# Designing an antibody Fv against a Costars family protein

The target was a Costars family protein from Mesangiospermae, possibly a single domain of it.

Target sequence: MNVEEEVGKLKEEIQRLGQQQPDGSYKVKFGVLFNDDRCANIFEALVGTLRAAKKRKFVTYDGELLLQGVHDNVEITLLPPVVAAA

Starting Fv, numbered sequentially along each chain: VH: DVHLQESGPGLVKPSQSLSLTCYVTGYSITRRYVWTWIRQFPGNKLEWMGYISFSGIIDYNPSLKNRISITRDTSKNQFFLKLNSVTAEDTASYYCAATRSIGESMIEYWGQGTTLTVSS VL: QIVLTQSPAIMSASPGEKVTLTCSASSTSLSQFLYWYQQKPGSSPKLWIYSASNLASGVPARFSGSGSGTSYSLTISSLEAEDGASYFCHQDRDLPFTFGGGTKLEIK

This is the structural model for those sequences.
């Protein structure tokens, strides 16, 4: 699976596991993503996919290389898509 | 258990490149862990230099970005540090380290370190 | 970059005393990104505390870590002779990852 496909699936999984915010963003803790069985089957390297998504400004979170068990409570925010005004 | 050992030339002349090898036994460097280089200057100040993760993610200290390269050879289970254009300010003890969490515990192994002197 | 300032730089204390070492971050809340390392002369550093307050494997229960925001402490409830070492705080929240200047703890 290439990085573009993994980033696309990451958005879907954050939407599934996270909570929608009033501004249309989604928030989920790193530990919730890391420990989810479906995510474990989709992503070869979840932290790498998160880094790629952050670089592309689809997600934001504190930190750089997140470590399971250490950074589980770090909140991942999926930013709302930029769309043209209706 | 993971064991790490640094190896390098001990002495390097200014303007040349230093090259260090971290020999890893007891675990595959592509399985887990973050594989890191850290140096300690005379006077005991520690500096994080950079890492290569098990999945191949690389980050460098921005102060070294144009001089540093971290690579690996997965068939030999080794990872490497190259630092170009060295000066006397690069004289330090160089450590490789491996970091991973298992469950609620964090595990970190360090090599014993190797001293590298930059001198005419 | 996040500057970590450790106080005091050098401390002397006797066995049985309570000892507290501090680490301050320049401007950024660290929380789970704050670590402590112990280093004895001639040896590499050892991970001592992670996520500000979690003891690494094998660390005696007399050690504790605390703090939030930009202010953190390592406390030894009853000092033992084997605790003489340098202690460094470290952060991996923002690149470059940084260490504090260290506190050298000397046993009287």
């Amino acid at each position: 699976m290439n990085v573009e496909e993994e980033v696309g699936k990451l958005k879907e999984e954050i939407q599934r596991l996270g909570q929608q915010q009033p501004d249309g963003s989604y928030k989920v803790k790193f530990g919730v993503l890391f420990n989810d069985d479906r995510c474990a089957n989709i992503f070869e390297a979840l932290v790498g996919t998160l880094r790629a998504a952050k670089k592309r400004k689809f997600v934001t979170y504190d930190g750089e290389l997140l470590l399971q068990g250490v950074h589980d409570n770090v909140e991942i925010t999926l930013l709302p898509p930029v769309v043209a005004a209706a | 258990d993971v064991h790490l050992q640094e190896s390098g030339p001990g002495l390097v002349k200014p303007s040349q490149s230093l090259s260090l090898t971290c020999y890893v036994t007891g675990y595959s460097i592509t399985r887990r862990y973050v594989w890191t280089w850290i140096r300690q200057f005379p006077g005991n100040k520690l500096e994080w230099m950079g890492y290569i993760s098990f999945s191949g993610i690389i980050d460098y200290n921005p102060s070294l970005k144009n001089r540093i390269s971290i690579t690996r050879d997965t068939s030999k289970n080794q990872f490497f540090l190259k630092l170009n254009s060295v000066t006397a300010e690069d004289t330090a003890s160089y450590y490789c380290a491996a970091t991973r969490s298992i469950g609620e515990s964090m595990i970190e192994y360090w090599g014993q370190g190797t001293t590298l002197t930059v001198s005419s | 970059q996040i500057v970590l300032t450790q106080s005091p730089a050098i401390m002397s204390a006797s066995p049985g005393e309570k000892v507290t070492l501090t680490c301050s971050a320049s401007s950024t809340s660290l929380s789970q990104f704050l670590y402590w390392y112990q280093q004895k002369p001639g040896s590499s550093p050892k991970l001592w505390i992670y996520s500000a307050s979690n003891l690494a494997s094998g660390v005696p229960a007399r050690f504790s870590g605390s703090g939030s925001g930009t202010s953190y402490s390592l406390t030894i409830s009853s000092l033992e002779a084997e605790d003489g070492a340098s202690y460094f705080c470290h952060q991996d929240r923002d690149l470059p990852f940084t260490f504090g200047g260290g506190t050298k703890l000397e046993i009287k």

All structures were computed, as was every judgment of whether a change strengthened, weakened or preserved binding; nothing was measured.

## Round 1: heavy-chain I107K

The heavy-chain I107K variant was predicted to bind the target better than the starting design. Neither the isoleucine nor the lysine at this CDR-H3 position made a steady contact with the target, so the contacts did not explain the gain. The variant became the current lead.

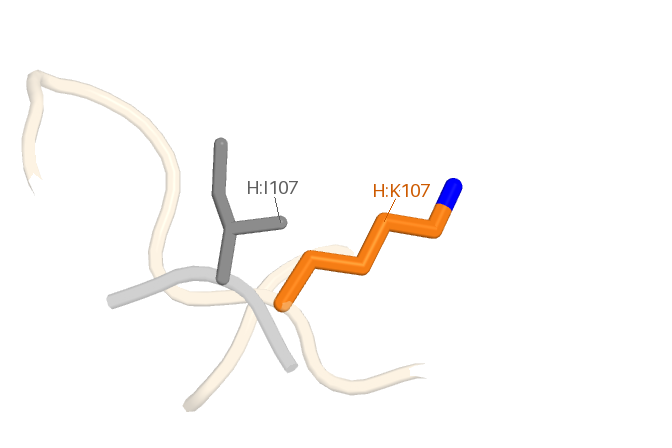
Heavy-chain I107K, with no target residue near enough to draw; close-ups show the old side chain in gray, the new one in orange and target residues in blue. In every panel, a dashed line is a polar contact in that particular model; the description keeps to bonds found in a majority of the models.

## Round 2: light-chain S51Y

With light-chain S51Y applied, predicted binding went down sharply. The CDR-L2 serine had hydrogen-bonded to the backbone of target V70, and the tyrosine variant could not be placed reliably on the target. A serine reaches a backbone from close range, and the site probably had no room for a ring. Serine stayed.

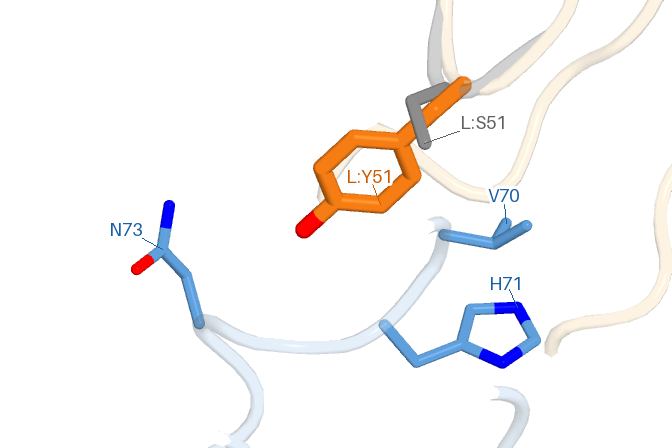
Light-chain S51Y, laid onto the earlier design's pose, with target V70, H71 and N73.

## Round 3: heavy-chain M106L and light-chain R93Y

In the presence of heavy-chain M106L and light-chain R93Y, modelled binding appeared diminished. In CDR-H3, leucine rested against target V70 as methionine had. In CDR-L3, tyrosine still lay against target D62 but replaced the arginine's salt bridge with a hydrogen bond. Losing a positive charge beside an aspartate was a plausible cause, although this round could not separate the changes. Neither was kept.

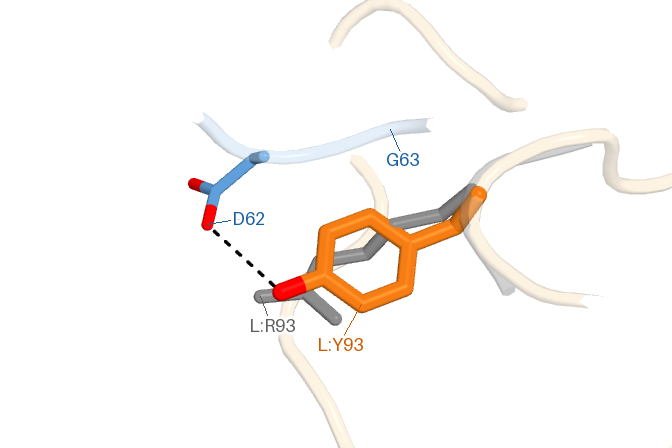
Light-chain R93Y with target D62 and G63.

## Round 4: light-chain D92S

The binder with light-chain D92S was predicted to underperform the current lead by a wide margin. The CDR-L3 aspartate had hydrogen-bonded to target H71, and with serine the model found no trustworthy binding position. The shorter, uncharged side chain may have been a poorer partner for the histidine, or a poorer support for its own loop. Aspartate was retained.

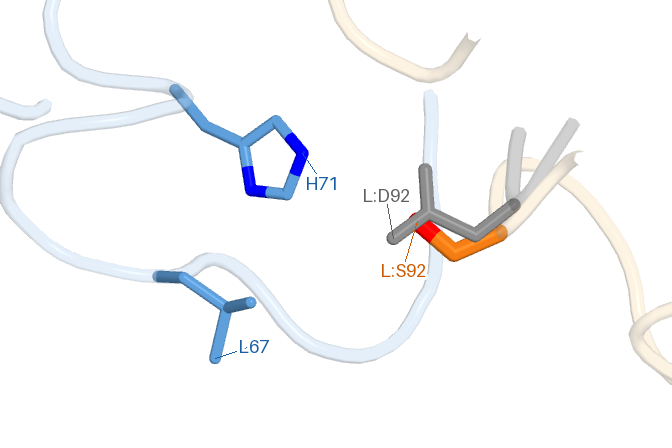
Light-chain D92S with target L67 and H71.

## Round 5: heavy-chain D59L

After heavy-chain D59L, the binder was expected to hold the target far more loosely than the current lead did. The CDR-H2 aspartate had formed a salt bridge with target R51, which leucine only grazed. Heavy-chain I57 also lost its contact with that arginine. The carboxylate apparently held R51 in place, a job a hydrocarbon side chain could not do. The change was dropped.

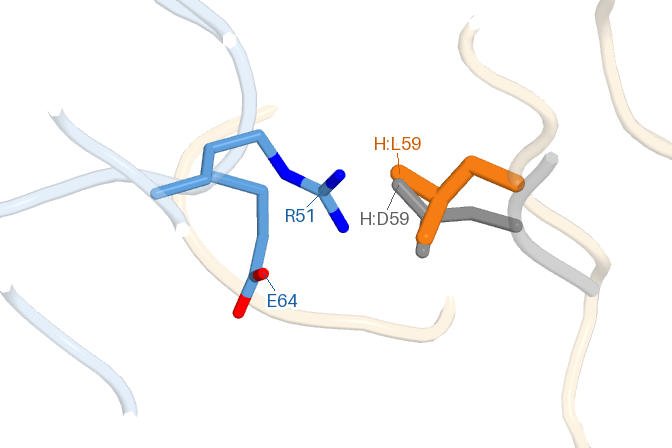
Heavy-chain D59L with target R51 and E64.

## Round 6: heavy-chain G103V

Heavy-chain G103V was computed to be affinity-reducing. The CDR-H3 glycine had lightly brushed target Q68, whereas valine made no steady contact. Glycine permits backbone shapes that a branched residue resists, so valine may have distorted the loop. Glycine stayed.

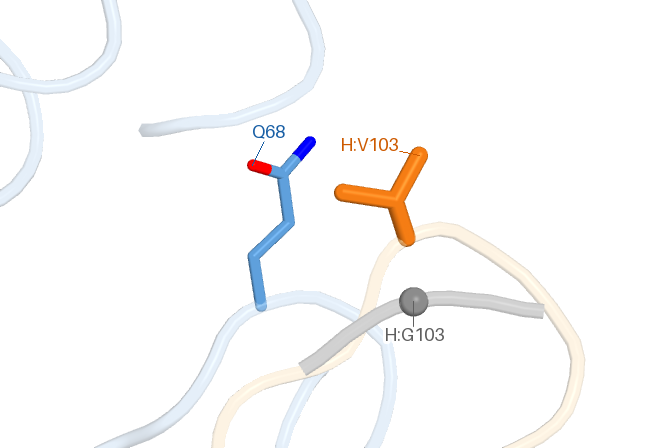
Heavy-chain G103V with target Q68.

## Round 7: heavy-chain I102S and light-chain F97Y

The variant with heavy-chain I102S and light-chain F97Y bound the target better in the prediction. In CDR-H3, isoleucine had leaned on target Q68, while serine only skimmed Q68 and G69. In CDR-L3, tyrosine kept the phenylalanine's contact with target E64. Both changes added polarity beside polar target residues, which may have helped, but neither could be credited alone. Both entered the current lead.

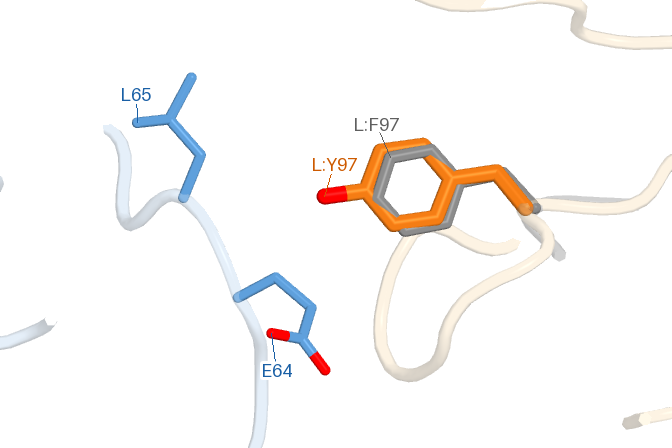
Light-chain F97Y with target E64 and L65.

## Round 8: heavy-chain M106L

When heavy-chain M106L was applied alone, predicted binding stayed roughly flat. Leucine and methionine both sat against target V70, and either hydrophobic side chain seemed adequate. This pointed to light-chain R93Y as the likelier cause of the loss in round 3, although the lead had since changed. Methionine was kept.

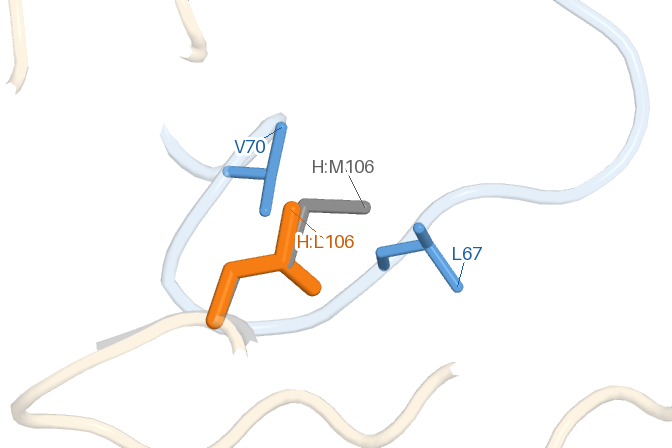
Heavy-chain M106L with target L67 and V70.

## Round 9: heavy-chain S105G

In the presence of heavy-chain S105G, computed binding appeared enhanced. Neither residue at this CDR-H3 position touched the target steadily. Nearby, however, heavy-chain S102 gained a backbone-to-backbone hydrogen bond with target Q68, while light-chain Q32 lost its contact with target V74. Glycine's flexibility may have let CDR-H3 settle against the target's backbone. The change was carried into the current lead.

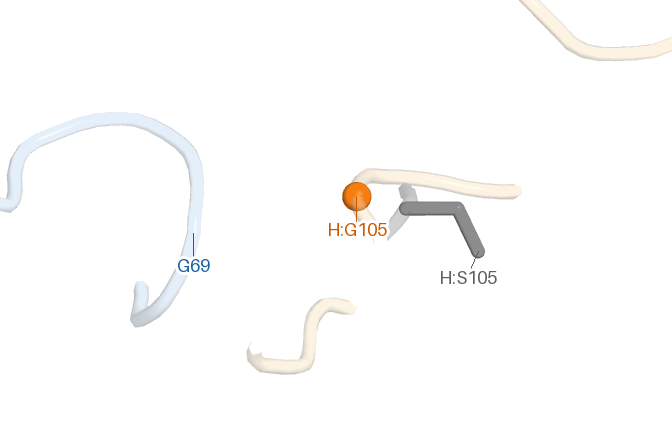
Heavy-chain S105G with target G69.

## Round 10: heavy-chain M106L

The binder with heavy-chain M106L, now next to the new glycine, was predicted to roughly match the current lead. Leucine again took over the methionine's contact with target V70, so the tolerance survived the change in the loop. Methionine remained.

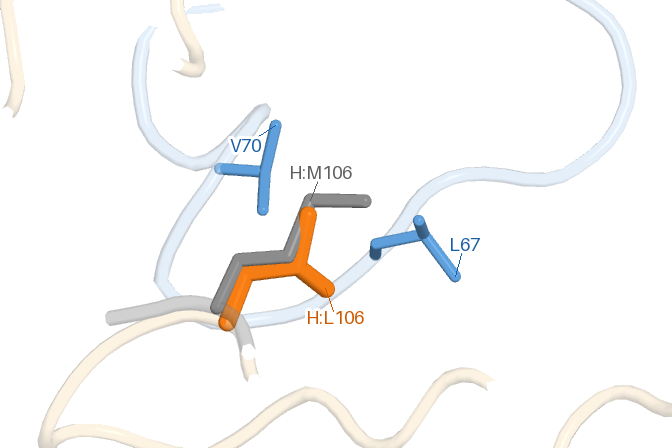
Heavy-chain M106L with target L67 and V70.

## Round 11: heavy-chain D59L

After heavy-chain D59L, the modelled binder held the target more loosely than the current lead did. The salt bridge with target R51 gave way to glancing contacts with R51 and E64, and heavy-chain V34 lost touch with target L65. Light-chain D94 no longer sat close to the like charge of target E64, but any relief was evidently too small. The penalty was milder than in round 5, yet again favored keeping aspartate.

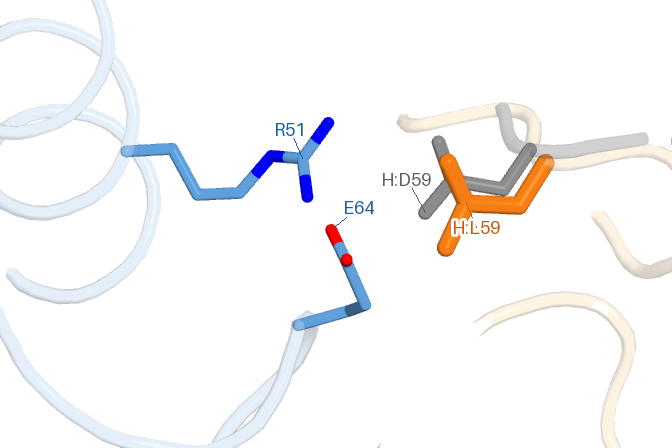
Heavy-chain D59L with target R51 and E64.

## Round 12: light-chain Q32N

Light-chain Q32N was predicted to be strongly affinity-reducing. The CDR-L1 glutamine had lain against target H71 and N73 and hydrogen-bonded to the backbone of N73. The asparagine variant yielded no dependable complex. Asparagine offers the same amide on a side chain one carbon shorter, so reach probably mattered. Glutamine stayed.

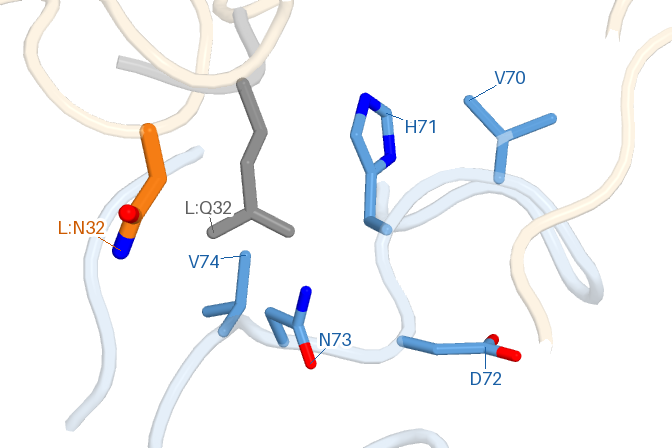
Light-chain Q32N with target V70, H71, D72, N73 and V74.

## Round 13: light-chain R93K

The light-chain R93K variant was predicted to bind about as well as the current lead. Lysine stayed against target D62 without forming the arginine's salt bridge. That bridge therefore seemed dispensable, and read alongside round 3, the result suggested that a long, positive side chain was enough. Arginine was kept.

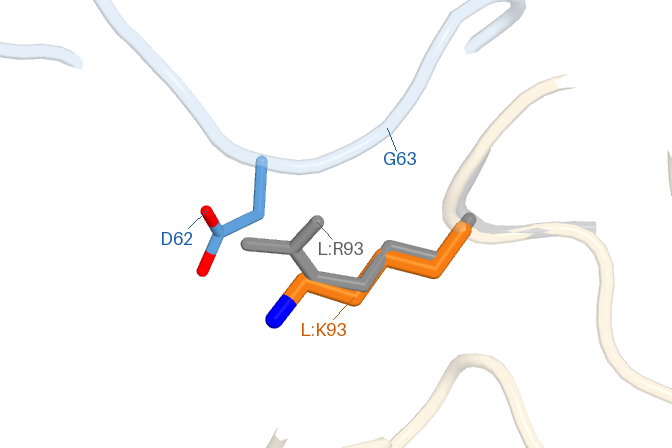
Light-chain R93K with target D62 and G63.

## Round 14: heavy-chain S55Y and light-chain Y50A

With heavy-chain S55Y and light-chain Y50A applied, predicted binding fell steeply. The new CDR-H2 tyrosine reached target V47 and L65, where serine had made no steady contact. The light-chain framework tyrosine had covered target V70, a contact alanine lost. Heavy-chain S101 and S102 also lost their hydrogen bonds to the backbone of target Q68. The new contacts apparently could not offset these losses, though the blame could not be divided. Both changes were discarded.

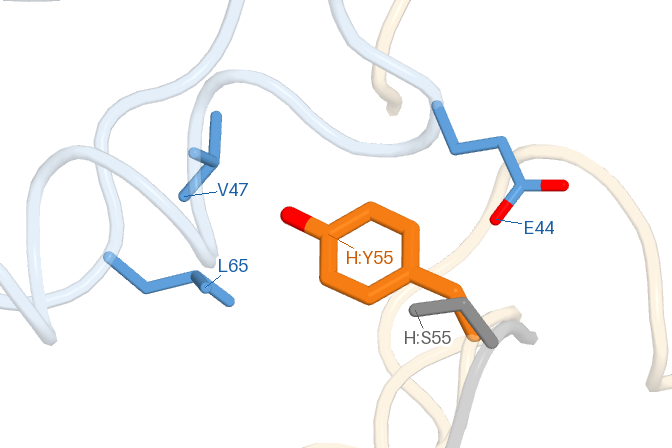
Heavy-chain S55Y with target E44, V47 and L65.

## Round 15: heavy-chain Y51F

In the presence of heavy-chain Y51F, modelled binding appeared essentially unaffected. Removing the hydroxyl from this CDR-H2 residue cost a hydrogen bond to target R51, but the ring still rested on target L65. The hydroxyl seemed to add little, perhaps because heavy-chain D59 already engaged the arginine. Tyrosine remained.

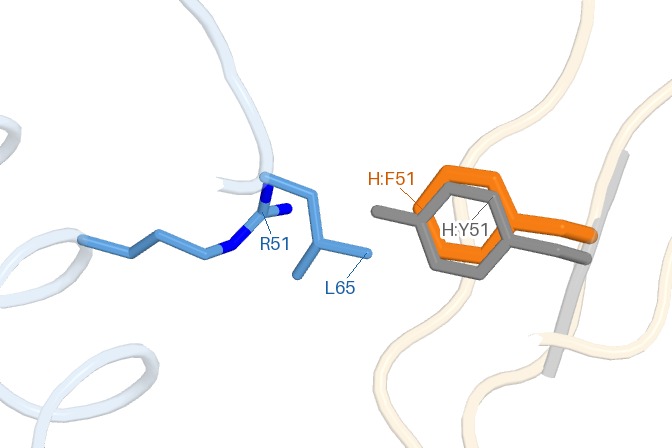
Heavy-chain Y51F with target R51 and L65.

## Round 16: heavy-chain S55R

The binder with heavy-chain S55R was expected to perform about level with the current lead. Unlike serine, arginine reached the target, hydrogen-bonding to the backbone of E44 and touching A45. The cost of immobilizing a long, well-solvated side chain may have cancelled the benefit. Since a large residue fitted here, light-chain Y50A became the stronger suspect in round 14, though still unproven. Serine was kept.

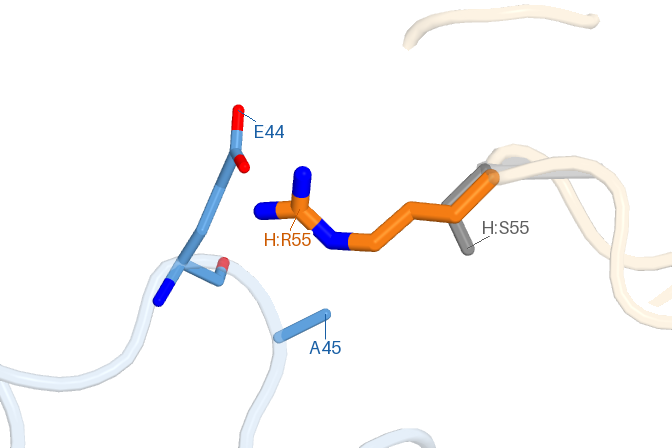
Heavy-chain S55R with target E44 and A45.

## Round 17: light-chain D92S and R93G

After light-chain D92S and R93G, the binder was predicted to grip the target more loosely than the current lead did. In this lead, light-chain D92 only brushed target E64, L67 and H71, and serine's contacts were similarly faint. Glycine gave up the arginine's contact and salt bridge with target D62 for a backbone-to-backbone hydrogen bond with target G63.

Light-chain Q32 traded its packing against target H71 for a backbone hydrogen bond to it, and light-chain Y35 slipped off target V70. The new bonds seemingly did not repay the lost packing and charge. Neither change was kept.

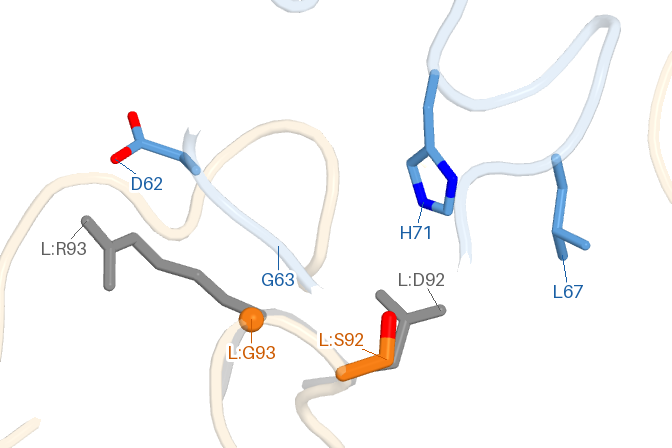
Light-chain R93G and D92S with target D62, G63, L67 and H71.

## Round 18: heavy-chain F54W and light-chain Y97N

The pairing of heavy-chain F54W and light-chain Y97N was computed to be affinity-reducing. Neither aromatic residue at the CDR-H2 position contacted the target steadily. In CDR-L3, asparagine lost the tyrosine's contact with target E64, and light-chain D94 was no longer near that glutamate's like charge. Losing the ring was the more visible explanation, but an indirect effect of tryptophan was not excluded. The pair was dropped.

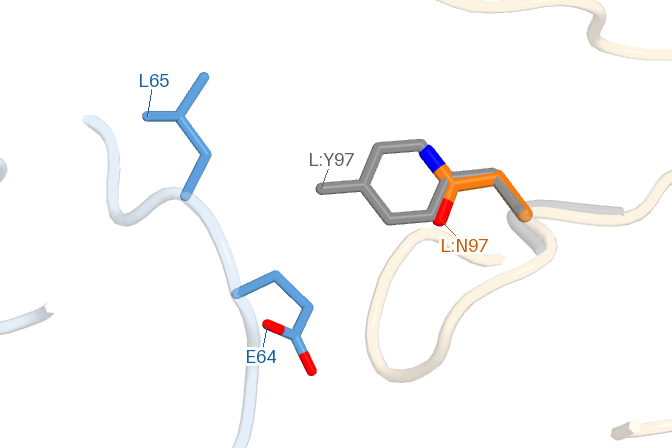
Light-chain Y97N with target E64 and L65.

## The final design

The best design overall was the lead from round 9, carrying heavy-chain I107K, I102S and S105G and light-chain F97Y. It was predicted to bind far better than the starting design, with a confidently modelled interface.

Final sequence: VH: DVHLQESGPGLVKPSQSLSLTCYVTGYSITRRYVWTWIRQFPGNKLEWMGYISFSGIIDYNPSLKNRISITRDTSKNQFFLKLNSVTAEDTASYYCAATRSSGEGMKEYWGQGTTLTVSS VL: QIVLTQSPAIMSASPGEKVTLTCSASSTSLSQFLYWYQQKPGSSPKLWIYSASNLASGVPARFSGSGSGTSYSLTISSLEAEDGASYFCHQDRDLPYTFGGGTKLEIK

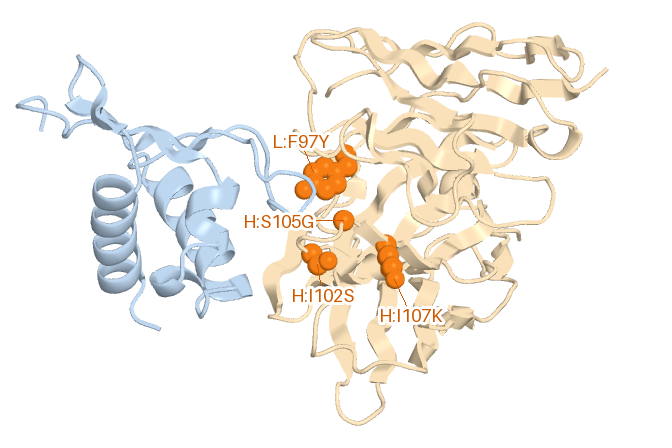
The whole final complex, with the target in pale blue, the binder in pale orange and side chains that differ from the start as orange spheres.

## What this target wants from a binder

The modelled interface centered on the target loop from D62 to V74, together with R51 on a helix. Opposite target R51, the predictions favored aspartate at heavy-chain 59. Beside target D62, they accepted arginine or lysine at light-chain 93. Along target V70 to N73, they favored precisely sized polar residues: light-chain Q32, S51 and D92.

Hydrophobic and aromatic side chains supplied the packing. Target V70 was covered by light-chain Y35 and Y50 and by methionine or leucine at heavy-chain 106. Target L65 accepted tyrosine or phenylalanine at heavy-chain 51, and target E64 appeared to suit a ring at light-chain 97. Light-chain F33 spanned much of the target loop but was never varied.

In CDR-H3, the predictions favored glycine at 103 and 105, with heavy-chain S101 and S102 bonding to the backbone of target Q68. They also favored lysine at heavy-chain 107, for reasons the contacts did not reveal.

The predictions argued against bulk at light-chain 51 or heavy-chain 103, a shorter side chain at light-chain 32, and removing the charge at heavy-chain 59 or light-chain 92. With less certainty, they also disfavored neutralizing light-chain 93 or stripping the rings from light-chain 50 and 97. Extra contacts at heavy-chain 55 brought no predicted gain.